The target is phospholipase A2 inhibitor subunit gamma B-like, from the lizard genus Podarcis. Every structure and every statement about binding here came from computation; nothing was tested in the laboratory.

Target, numbered sequentially: MPVPLGLLLFSVLLTPGDSLECETCLGLDSNCNGTMERCSTHEDTCSVAFVEATVAEVTSQEIRKGCLSTHACGLAPFYLNLGKMFIARGKAVCCEGNDCASVSPQVPPINNTANGKKCPACLSLMGPCSSELAECTGAEDYCLDGILKSAPGWSDFIIRGCTTKSYCAILEKKIGPANIFGSVVGKCEPADKAPPSL

Starting nanobody, the first reference, also numbered sequentially: QVQLQESGGGLVQPGGSLRLSCAASGSKVYIYPVGWYRQPPGKQREWVATIMLFNITLYADSVKGRFAISRDNAKNTVYLQMNDLKPEDTAVYYCNAYNSYSDSWGQGTQVTVSS

Predicted structure:
């Protein structure tokens, strides 16, 4: 026989092209259980993410499970301060298979200690930009100057504030469930310190 | 790659109500800002309402207090509840889901408010 039957059956059973599947869900103020969903070709790991946001003084939490690019793995917790109307913190942790059930992203509370830096603050989706400055706290060493992209031909929204290096990395790589606005483009620059007291 | 399909349009008398649905497939709707837009006859498409992450909702001034946007993650669907409808609300209504990687529109659903 030119080809053994066992080799042909083995080749069919091992066909390439099976995509990674990950549990996918969103929990609002709670954990979540979801169904296994196929990942895109750009997503090569599973993840569990925690995001907490305070919007107009109302705090809520999300647990997000789903597919992620490994380029987003290992990033420190992010902190984002767009001024009085929006503050957030979060982290995504990469995991494989059954290990995802035991993953709990560890995100320290917001450190409210001012670090001497300030950034222009705006989330123009919530109202026109003002001259507000966000007081940067903790590890928020960068100013975000970004745009939440709308559909083509519509006005974009301005997003500015204090953030951490980790959020700037998420933004630059355009990756993952930790990008809480989903369509932000922009840049981070090191925040200037407040002028010294006279 | 999210695909969107609107439904729930129709003919209604002034003062009536309709609920529009934007059913999503191919991706989870909760990872996108989802907006409703409308195109009145002979006019440019205009923004109506948006639901953001963390259930932040925003409305055009012309619909505030009459329209309500919501999201059902289990059904992967965004809704637009339209109350106290007026003839000027007559339009084709579109939903849009947009992020850094995709821009998706539904095909639209006709809403006609006539006496």
């Amino acid at each position: 026989m030119p080809v053994p039957l066992g080799l042909l059956l083995f080749s069919v059973l091992l066909t390439p092209g099976d995509s990674l599947e990950c549990e996918t869900c969103l929990g609002l103020d709670s954990n979540c259980n979801g169904t296994m969903e196929r990942c895109s070709t750009h997503e090569d790991t599973c993840s569990v993410a925690f995001v907490e946001a305070t919007v107009a003084e109302v705090t809520s939490q999300e647990i997000r499970k789903g597919c992620l690019s490994t380029h987003a793995c290992g990033l420190a917790p992010f902190y984002l301060n767009l001024g009085k109307m929006f503050i957030a913190r979060g982290k995504a942790v990469c995991c494989e298979g059954n290990d995802c059930a035991s993953v709990s992203p560890q995100v320290p509370p917001i450190n409210n200690t001012a670090n001497g830096k300030k950034c222009p603050a705006c989330l123009s989706l919530m109202g026109p930009c003002s001259s507000e400055l966000a007081e940067c706290t903790g590890a928020e060493d960068y100013c975000l100057d970004g745009i939440l992209k709308s559909a083509p031909g519509w006005s974009d929204f301005i997003i500015r504030g204090c953030t951490t290096k980790s959020y700037c990395a998420i933004l630059e790589k355009k990756i993952g469930p930790a990008n809480i606005f989903g369509s932000v483009v922009g840049k981070c620059e090191p925040a200037d310190k407040a002028p010294p007291s006279l | 790659q999210v695909q969107l399909q609107e439904s729930g349009g129709g003919l209604v008398q002034p003062g009536g109500s309709l609920r529009l649905s934007c059913a999503a497939s191919g991706s989870k709707v909760y990872i996108y800002p989802v907006g409703w837009y409308r195109q009145p006859p002979g006019k440019q498409r205009e923004w109506v309402a948006t639901i953001m992450l963390f259930n932040i909702t925003l409305y055009a001034d012309s619909v505030k207090g009459r329209f309500a946007i919501s999201r059902d993650n289990a059904k992967n669907t965004v809704y637009l509840q339209m109350n106290d409808l007026k003839p000027e609300d007559t339009a084709v209504y579109y939903c849009n889901a947009y992020n850094s990687y995709s821009d998706s529109w539904g095909q639209g659903t006709q809403v006609t408010v006539s006496s």

## Mutant 1: F54M and Y98W

The first swap was in CDR2, where the binder's Phe54 lay against the target's Val51, Ala53, Glu62 and Ile180. The second was in CDR3, where Tyr98 touched Lys149, Ser150, Ala151 and Pro152. Predicted affinity was about the same, and the reference stayed as it was. Met54 kept all the old contacts and added Glu52 and Arg64, while Trp98 gained a hydrogen bond to the backbone of Lys149 but lost Pro152. Both swaps probably passed quietly because each kept the general character of the side chain: hydrophobic at 54, aromatic at 98.

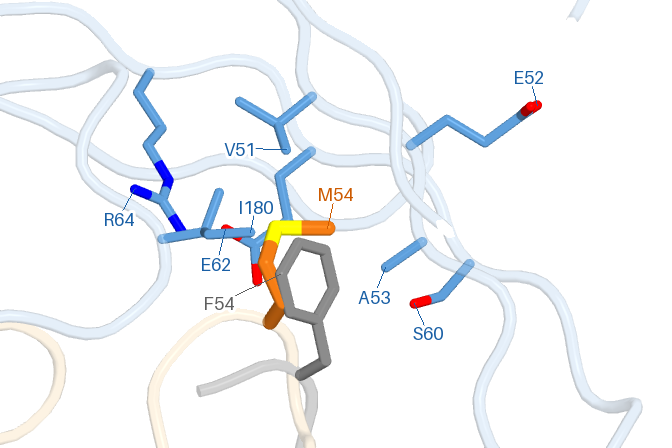
F54M in close-up, with the old side chain gray, the new one orange and target residues including Val51, Ala53, Glu62 and Ile180 blue. Each close-up shows one of several predicted models, with close polar atoms joined by dashes; a bond that most other predictions lack is treated as absent in the text.

## Mutant 2: P33I and L58F

Pro33, in CDR1, only grazed the target's Phe181. Leu58, at the end of CDR2, rested on Leu125. With both swapped, predicted affinity was higher, and this mutant became the reference. Ile33 now met Leu148, and Phe58 reached Leu123, Ser124, Leu125 and Phe157. A larger hydrophobic side chain at 58 likely suited this mostly greasy patch, though the two swaps came together and neither can claim the gain alone.

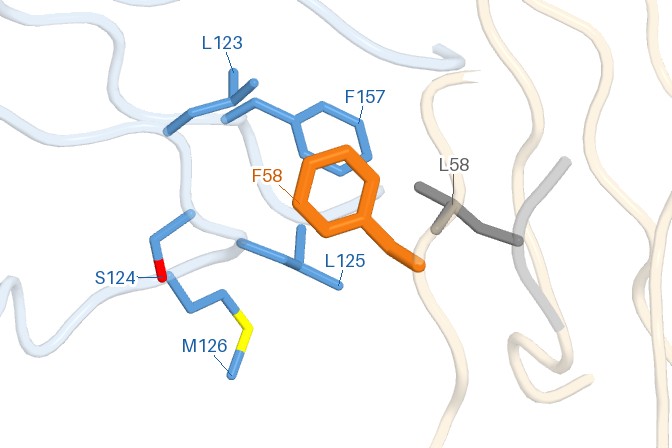
L58F in close-up, with the target's Leu123, Ser124, Leu125 and Phe157.

## Mutant 3: Y32R and Y98L

Tyr32, in CDR1, touched the target's loop residues Phe181 and Gly182. Tyr98 now lay against Lys149, Ser150 and Ala151. Swapping both left predicted affinity about the same, so the reference did not change. Arg32 kept its two contacts and added a hydrogen bond to the backbone of Asn179, but its positive charge sat near the target's Arg64. That gain and that repulsion may have offset each other. Leu98 touched Ser150 and Phe157 instead.

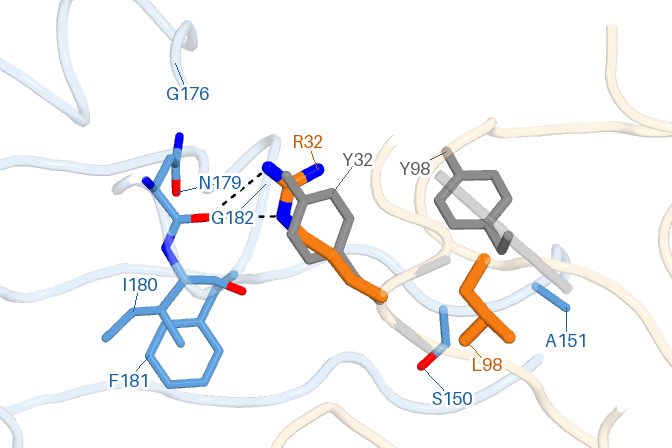
Y32R and Y98L in close-up, with target residues including Ser150, Ala151, Asn179, Phe181 and Gly182.

## Mutant 4: F54E and S100P

Phe54 still rested on Val51, Ala53, Glu62 and Ile180. Ser100, in CDR3, made only light contact with Gly182 and Ser183. This pair gave a much lower predicted affinity, and the reference was kept. The model found no reliable placement for the mutant, so its new contacts cannot be read. One plausible reason is that Glu54 would bring a negative charge close to the target's Glu62, among hydrophobic neighbors.

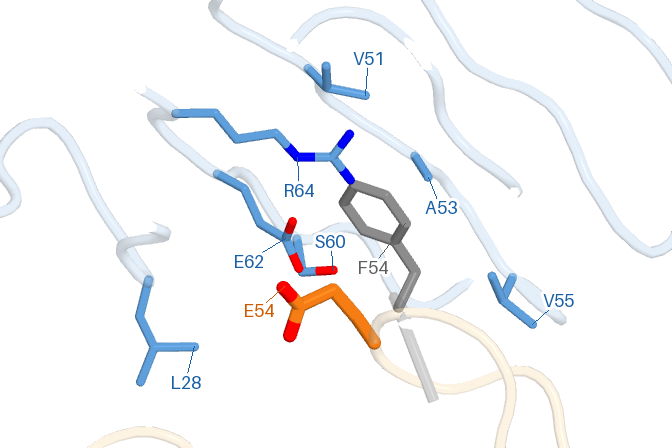
F54E laid onto the earlier design's pose, with target residues including Val51, Ala53, Glu62 and Arg64.

## Mutant 5: Y30W and F58L

Tyr30, in CDR1, touched Thr24 and Leu26 on a target strand. Phe58 held its four contacts at Leu123, Ser124, Leu125 and Phe157. Predicted affinity was much lower with both swapped, and the reference stood. Trp30 actually gained Cys25 and Arg64, but Leu58 kept only Phe157, and Tyr32 lost its loop contacts. The smaller side chain at 58 probably filled its site less well, although Trp30 may share the blame.

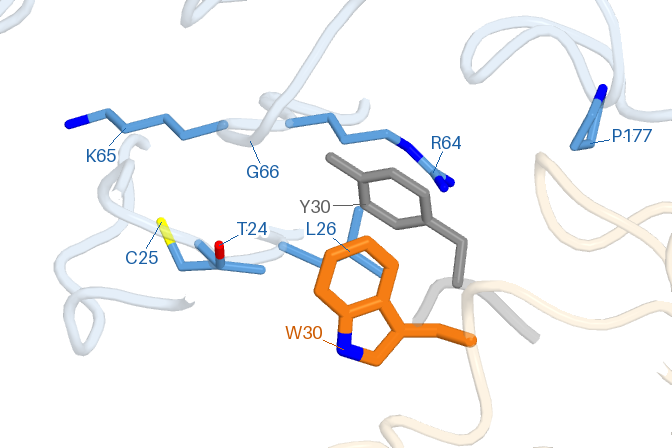
Y30W in close-up, with target residues including Thr24, Cys25, Leu26 and Arg64.

## Mutant 6: Y32R and F58V

Here Y32R returned, again replacing contacts with Phe181 and Gly182, this time alongside a swap of Phe58 and its four-residue patch. The result was a much lower predicted affinity, and neither swap was carried forward. No dependable pose emerged. Since Y32R had been tolerated beside Y98L, the likelier culprit is the loss of bulk at 58, but this pair does not prove it.

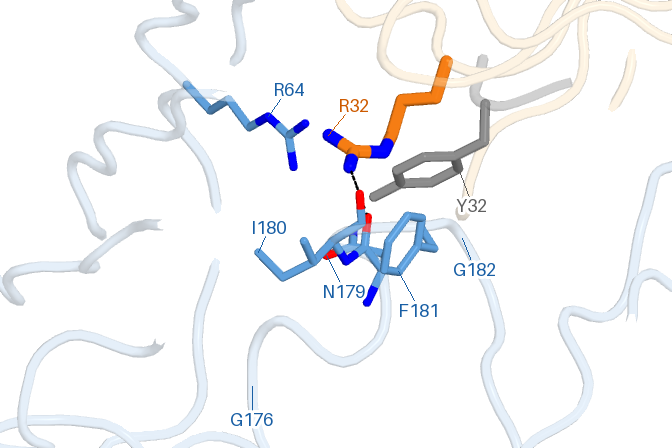
Y32R in close-up, with target residues including Arg64, Asn179, Ile180, Phe181 and Gly182.

## Mutant 7: M52S and F54R

Both swaps fell in CDR2. Met52 touched Leu148, Phe157 and Phe181, and Phe54 covered Val51, Ala53, Glu62 and Ile180. Predicted affinity dropped to much lower, leaving the reference in place. Again the modelled pose was too uncertain to read. Both swaps put polar groups where the neighbors were largely hydrophobic, which probably cost more than any attraction between Arg54 and the target's Glu62 could repay.

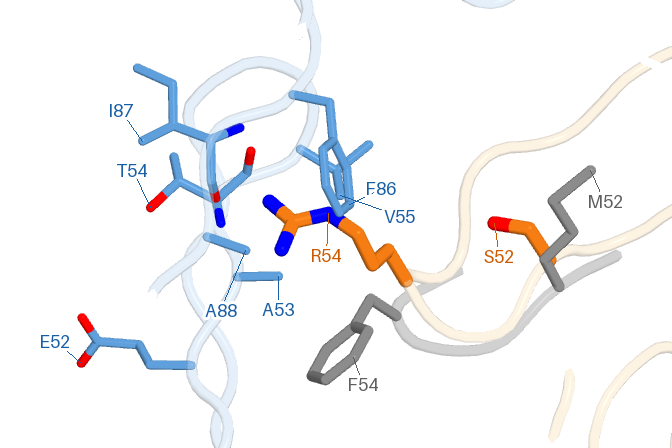
M52S and F54R laid onto the earlier design's pose, with target residues including Glu52, Ala53, Val55 and Phe86.

## Mutant 8: T50Y

Thr50, in CDR2, touched only the target's Phe157. This single swap gave a higher predicted affinity, and Tyr50 joined the reference. It kept Phe157 and added Leu125. The larger, aromatic side chain likely offered more surface to these two hydrophobic residues, and with no second swap the gain belongs to position 50.

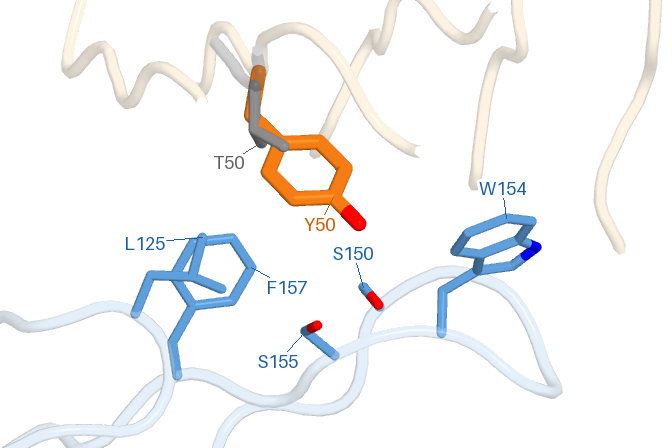
T50Y in close-up, with target residues including Leu125, Ser150 and Phe157.

## Mutant 9: F58G and D103T

Phe58 still covered Leu123, Ser124, Leu125 and Phe157, while Asp103, in CDR3, touched Pro152. Predicted affinity was much lower for the pair, so the reference was retained. Gly58 made no lasting contact, and Thr103 only brushed Ala151. Glycine has no side chain to fill the space Phe58 had occupied, which is the probable main loss, though D103T was not tested apart.

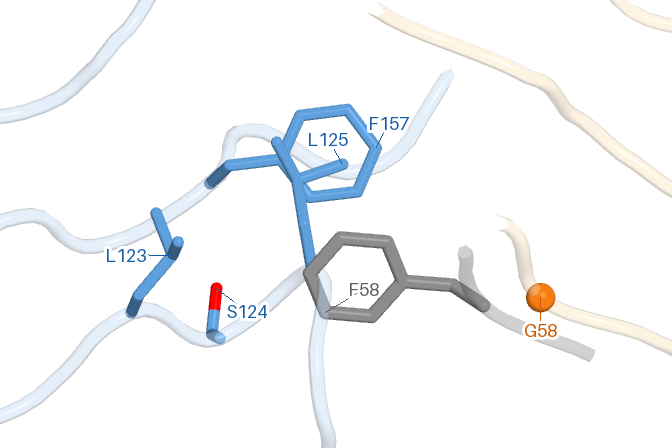
F58G in close-up, with the target's Leu123, Ser124, Leu125 and Phe157.

## Mutant 10: Y30I and Y98R

Tyr30 touched Thr24 and Leu26; Tyr98 touched Ser150, Ala151 and Pro152. With both replaced, predicted affinity was higher, and the pair entered the reference. Ile30 met Leu26, Arg64 and Pro177, and Arg98 made a hydrogen bond to the backbone of Ser150. Tyr50 also gained contact with Ser150. Ile30 probably suited its partly hydrophobic surroundings, but the pair alone cannot divide the credit.

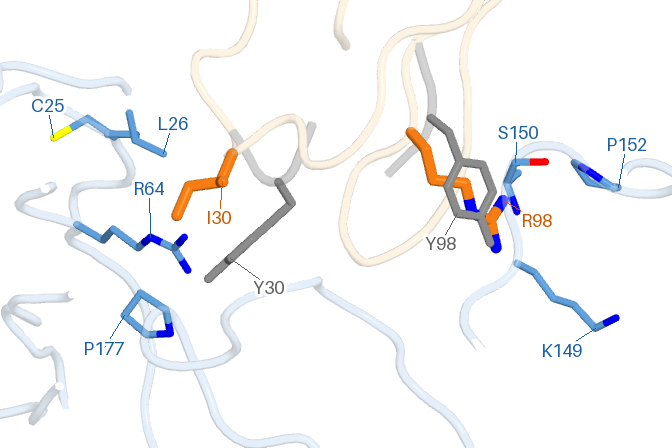
Y30I and Y98R in close-up, with target residues including Leu26, Arg64, Ser150 and Pro177.

## Mutant 11: I31A and R98Y

Ile31, in CDR1, had no lasting contact with the target. Arg98 held its hydrogen bond to the Ser150 backbone. Predicted affinity was lower, and the reference was unchanged. Ala31 stayed free of contacts, while Tyr98 kept a hydrogen bond to Ser150 and regained Ala151 and Pro152. The direct contacts therefore do not explain the drop. Some CDR1 contacts were lost, including Ser27 with Glu37 and Ile30 with Arg64.

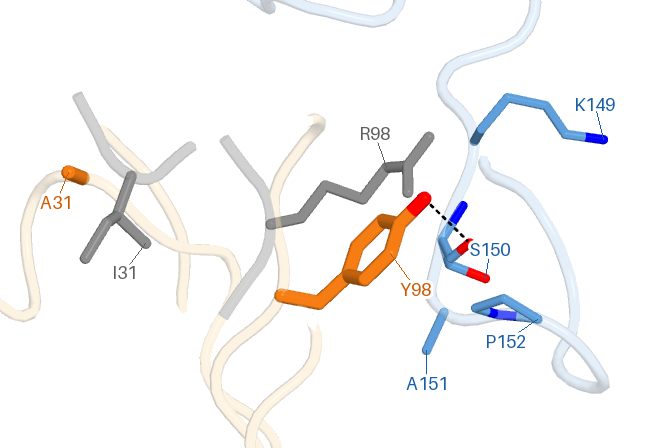
I31A and R98Y in close-up, with the target's Lys149, Ser150, Ala151 and Pro152.

## Mutant 12: I33L and Y50F

Ile33 now touched Leu148, Ser150 and Phe157. Tyr50 touched Leu125, Ser150 and Phe157, with a hydrogen bond to Ser150. The two swaps together left predicted affinity much lower, and the reference stayed. Leu33 kept only Leu148, and Phe50 only Phe157. Phenylalanine lacks tyrosine's hydroxyl, so losing the hydrogen bond to Ser150 is a likely part of the cost; the share due to I33L is unknown.

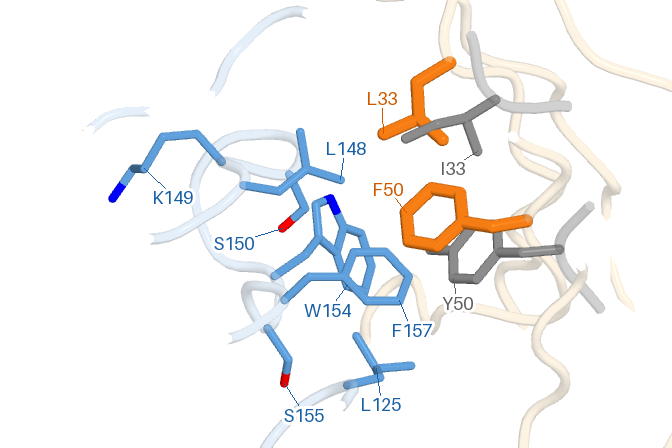
I33L and Y50F in close-up, with target residues including Leu125, Leu148, Ser150 and Phe157.

## Mutant 13: S27G and I33T

Ser27, in CDR1, made a hydrogen bond to the target's Glu37, and Ile33 again touched Leu148, Ser150 and Phe157. Predicted affinity was much lower, so neither swap was kept. Both new residues lacked any lasting contact. Glycine cannot offer a side-chain hydrogen bond, and threonine is smaller and more polar than isoleucine; either loss could have contributed.

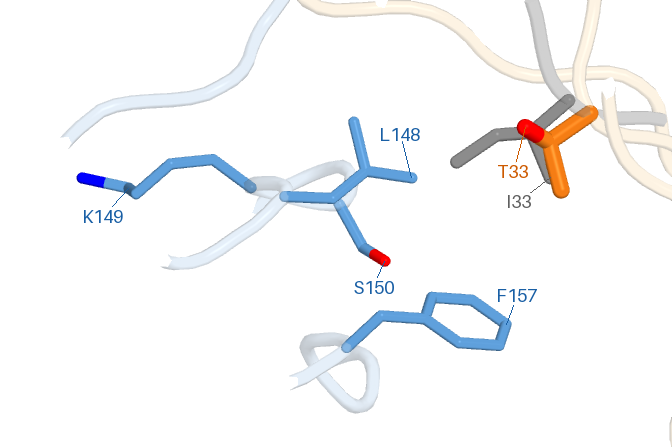
I33T in close-up, with the target's Leu148, Lys149, Ser150 and Phe157.

## Mutant 14: F58Y

Phe58 now lay against Ser124, Leu125 and Phe157. This lone swap gave a much lower predicted affinity, and the reference kept Phe58. Tyr58 made a hydrogen bond to the backbone of Leu123 but lost the old contacts, and the whole pose shifted. The added polar hydroxyl probably fitted this hydrophobic site poorly.

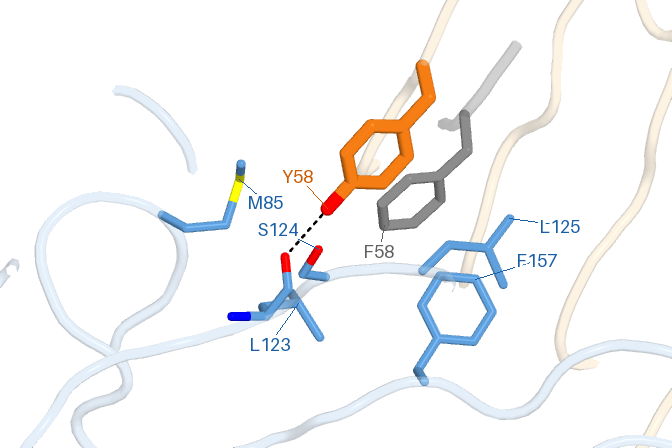
F58Y in close-up, with target residues including Leu123, Ser124, Leu125 and Phe157.

## Mutant 15: S27R and Y32T

Ser27 held its hydrogen bond to Glu37, and Tyr32 touched Ile180, Phe181 and Gly182. Predicted affinity was lower with both swapped, and the reference was untouched. Arg27 formed a salt bridge with Glu37, yet Thr32 kept only Phe181. The smaller side chain at 32 likely gave up more than the new charge pairing returned.

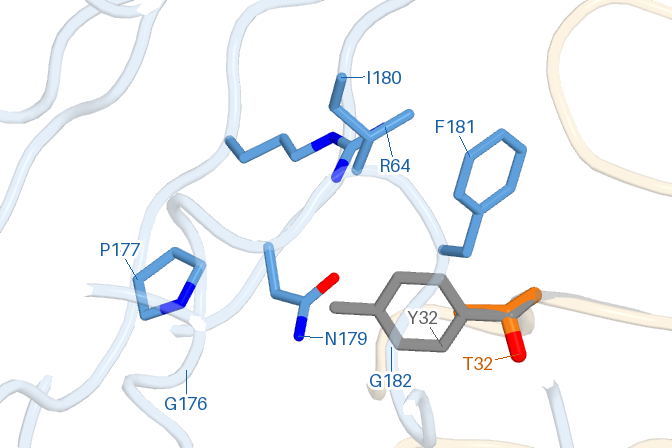
Y32T in close-up, with target residues including Ile180, Phe181 and Gly182.

## Mutant 16: Y32F and F58A

Tyr32 covered Ile180, Phe181 and Gly182, and Phe58 covered Ser124, Leu125 and Phe157. The pair brought a much lower predicted affinity, and the reference remained. No trustworthy pose was available to show new contacts. Alanine's small size at 58 is a probable cause, but the effect of Y32F remains open.

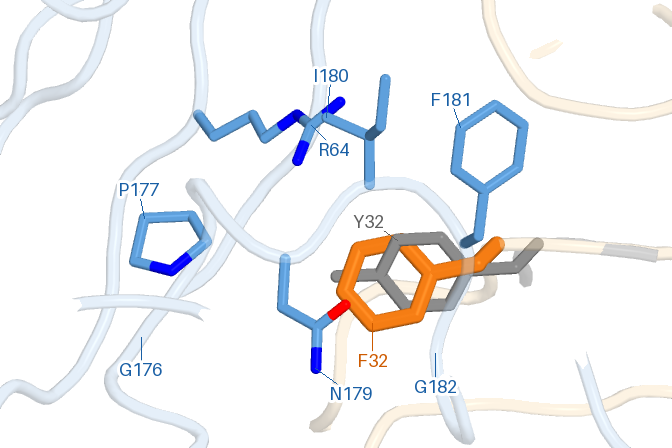
Y32F in close-up, with target residues including Ile180, Phe181 and Gly182.

## Mutant 17: I30Y

Ile30 touched Leu26, Arg64 and Pro177. Swapped alone, it left predicted affinity much lower, and Ile30 was kept. Tyr30 gained a hydrogen bond to the backbone of Leu26 but lost Arg64 and Pro177. The larger, more polar side chain probably fitted less well here, and the extra hydrogen bond did not make up for it.

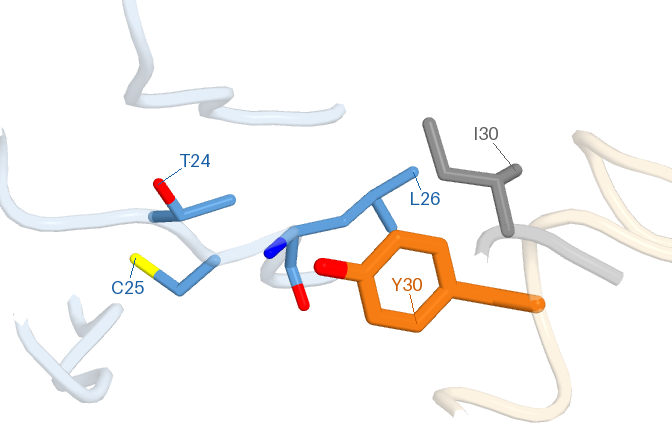
I30Y, with the old binder laid onto the new pose, beside the target's Thr24, Cys25 and Leu26.

## The best design

The overall best was the reference after Y30I and Y98R, which also carried P33I, T50Y and L58F. Its predicted affinity was much higher than the starting design's.

Final nanobody: QVQLQESGGGLVQPGGSLRLSCAASGSKVIIYIVGWYRQPPGKQREWVAYIMLFNITFYADSVKGRFAISRDNAKNTVYLQMNDLKPEDTAVYYCNARNSYSDSWGQGTQVTVSS

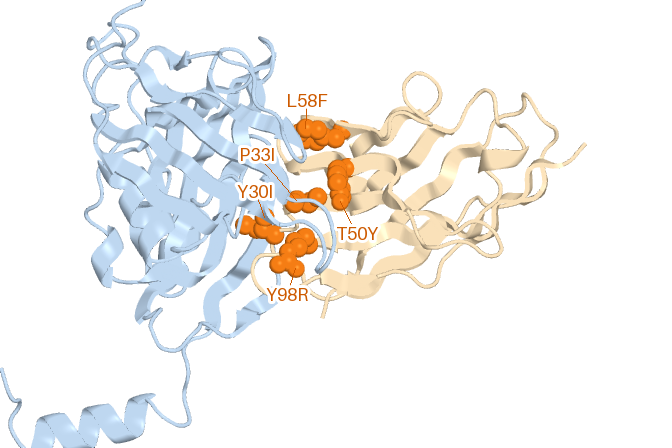
The whole final complex, with the target pale blue, the binder pale orange and the side chains that differ from the start as orange spheres.

## What this target wants from a binder

The predictions favor a hydrophobic core built from CDR2, with help from CDR1. Position 58 is the most demanding: Phe suits the patch around Leu125 and Phe157. Tyr failed there on its own, and Leu, Val, Ala and Gly all sat in much weaker pairs. Position 50 favors Tyr, which is large enough to reach Leu125 and can also bond to Ser150; T50Y helped alone, while the case against Phe rests on a pair.

In CDR1, position 30 favors Ile over Tyr beside Leu26 and Pro177, as the lone reversal showed. Position 33 appears to favor Ile, though every swap there had a partner. Tyr32 looks useful against the loop at Ile180 to Gly182, but Arg was tolerated once, so the demand is looser. Ser27 may help through Glu37, with the same caution about paired swaps.

Position 54 favors an uncharged, hydrophobic side chain: Phe and Met ranked alike, while Glu and Arg appeared only in much weaker pairs. Position 98 is more forgiving. Arg is the present choice, but its benefit was never isolated.

The predictions advise against shrinking position 58, adding polarity there, or placing charge at 54. They also warn against counting contacts: a new hydrogen bond or salt bridge did not make up for a poorly fitting side chain.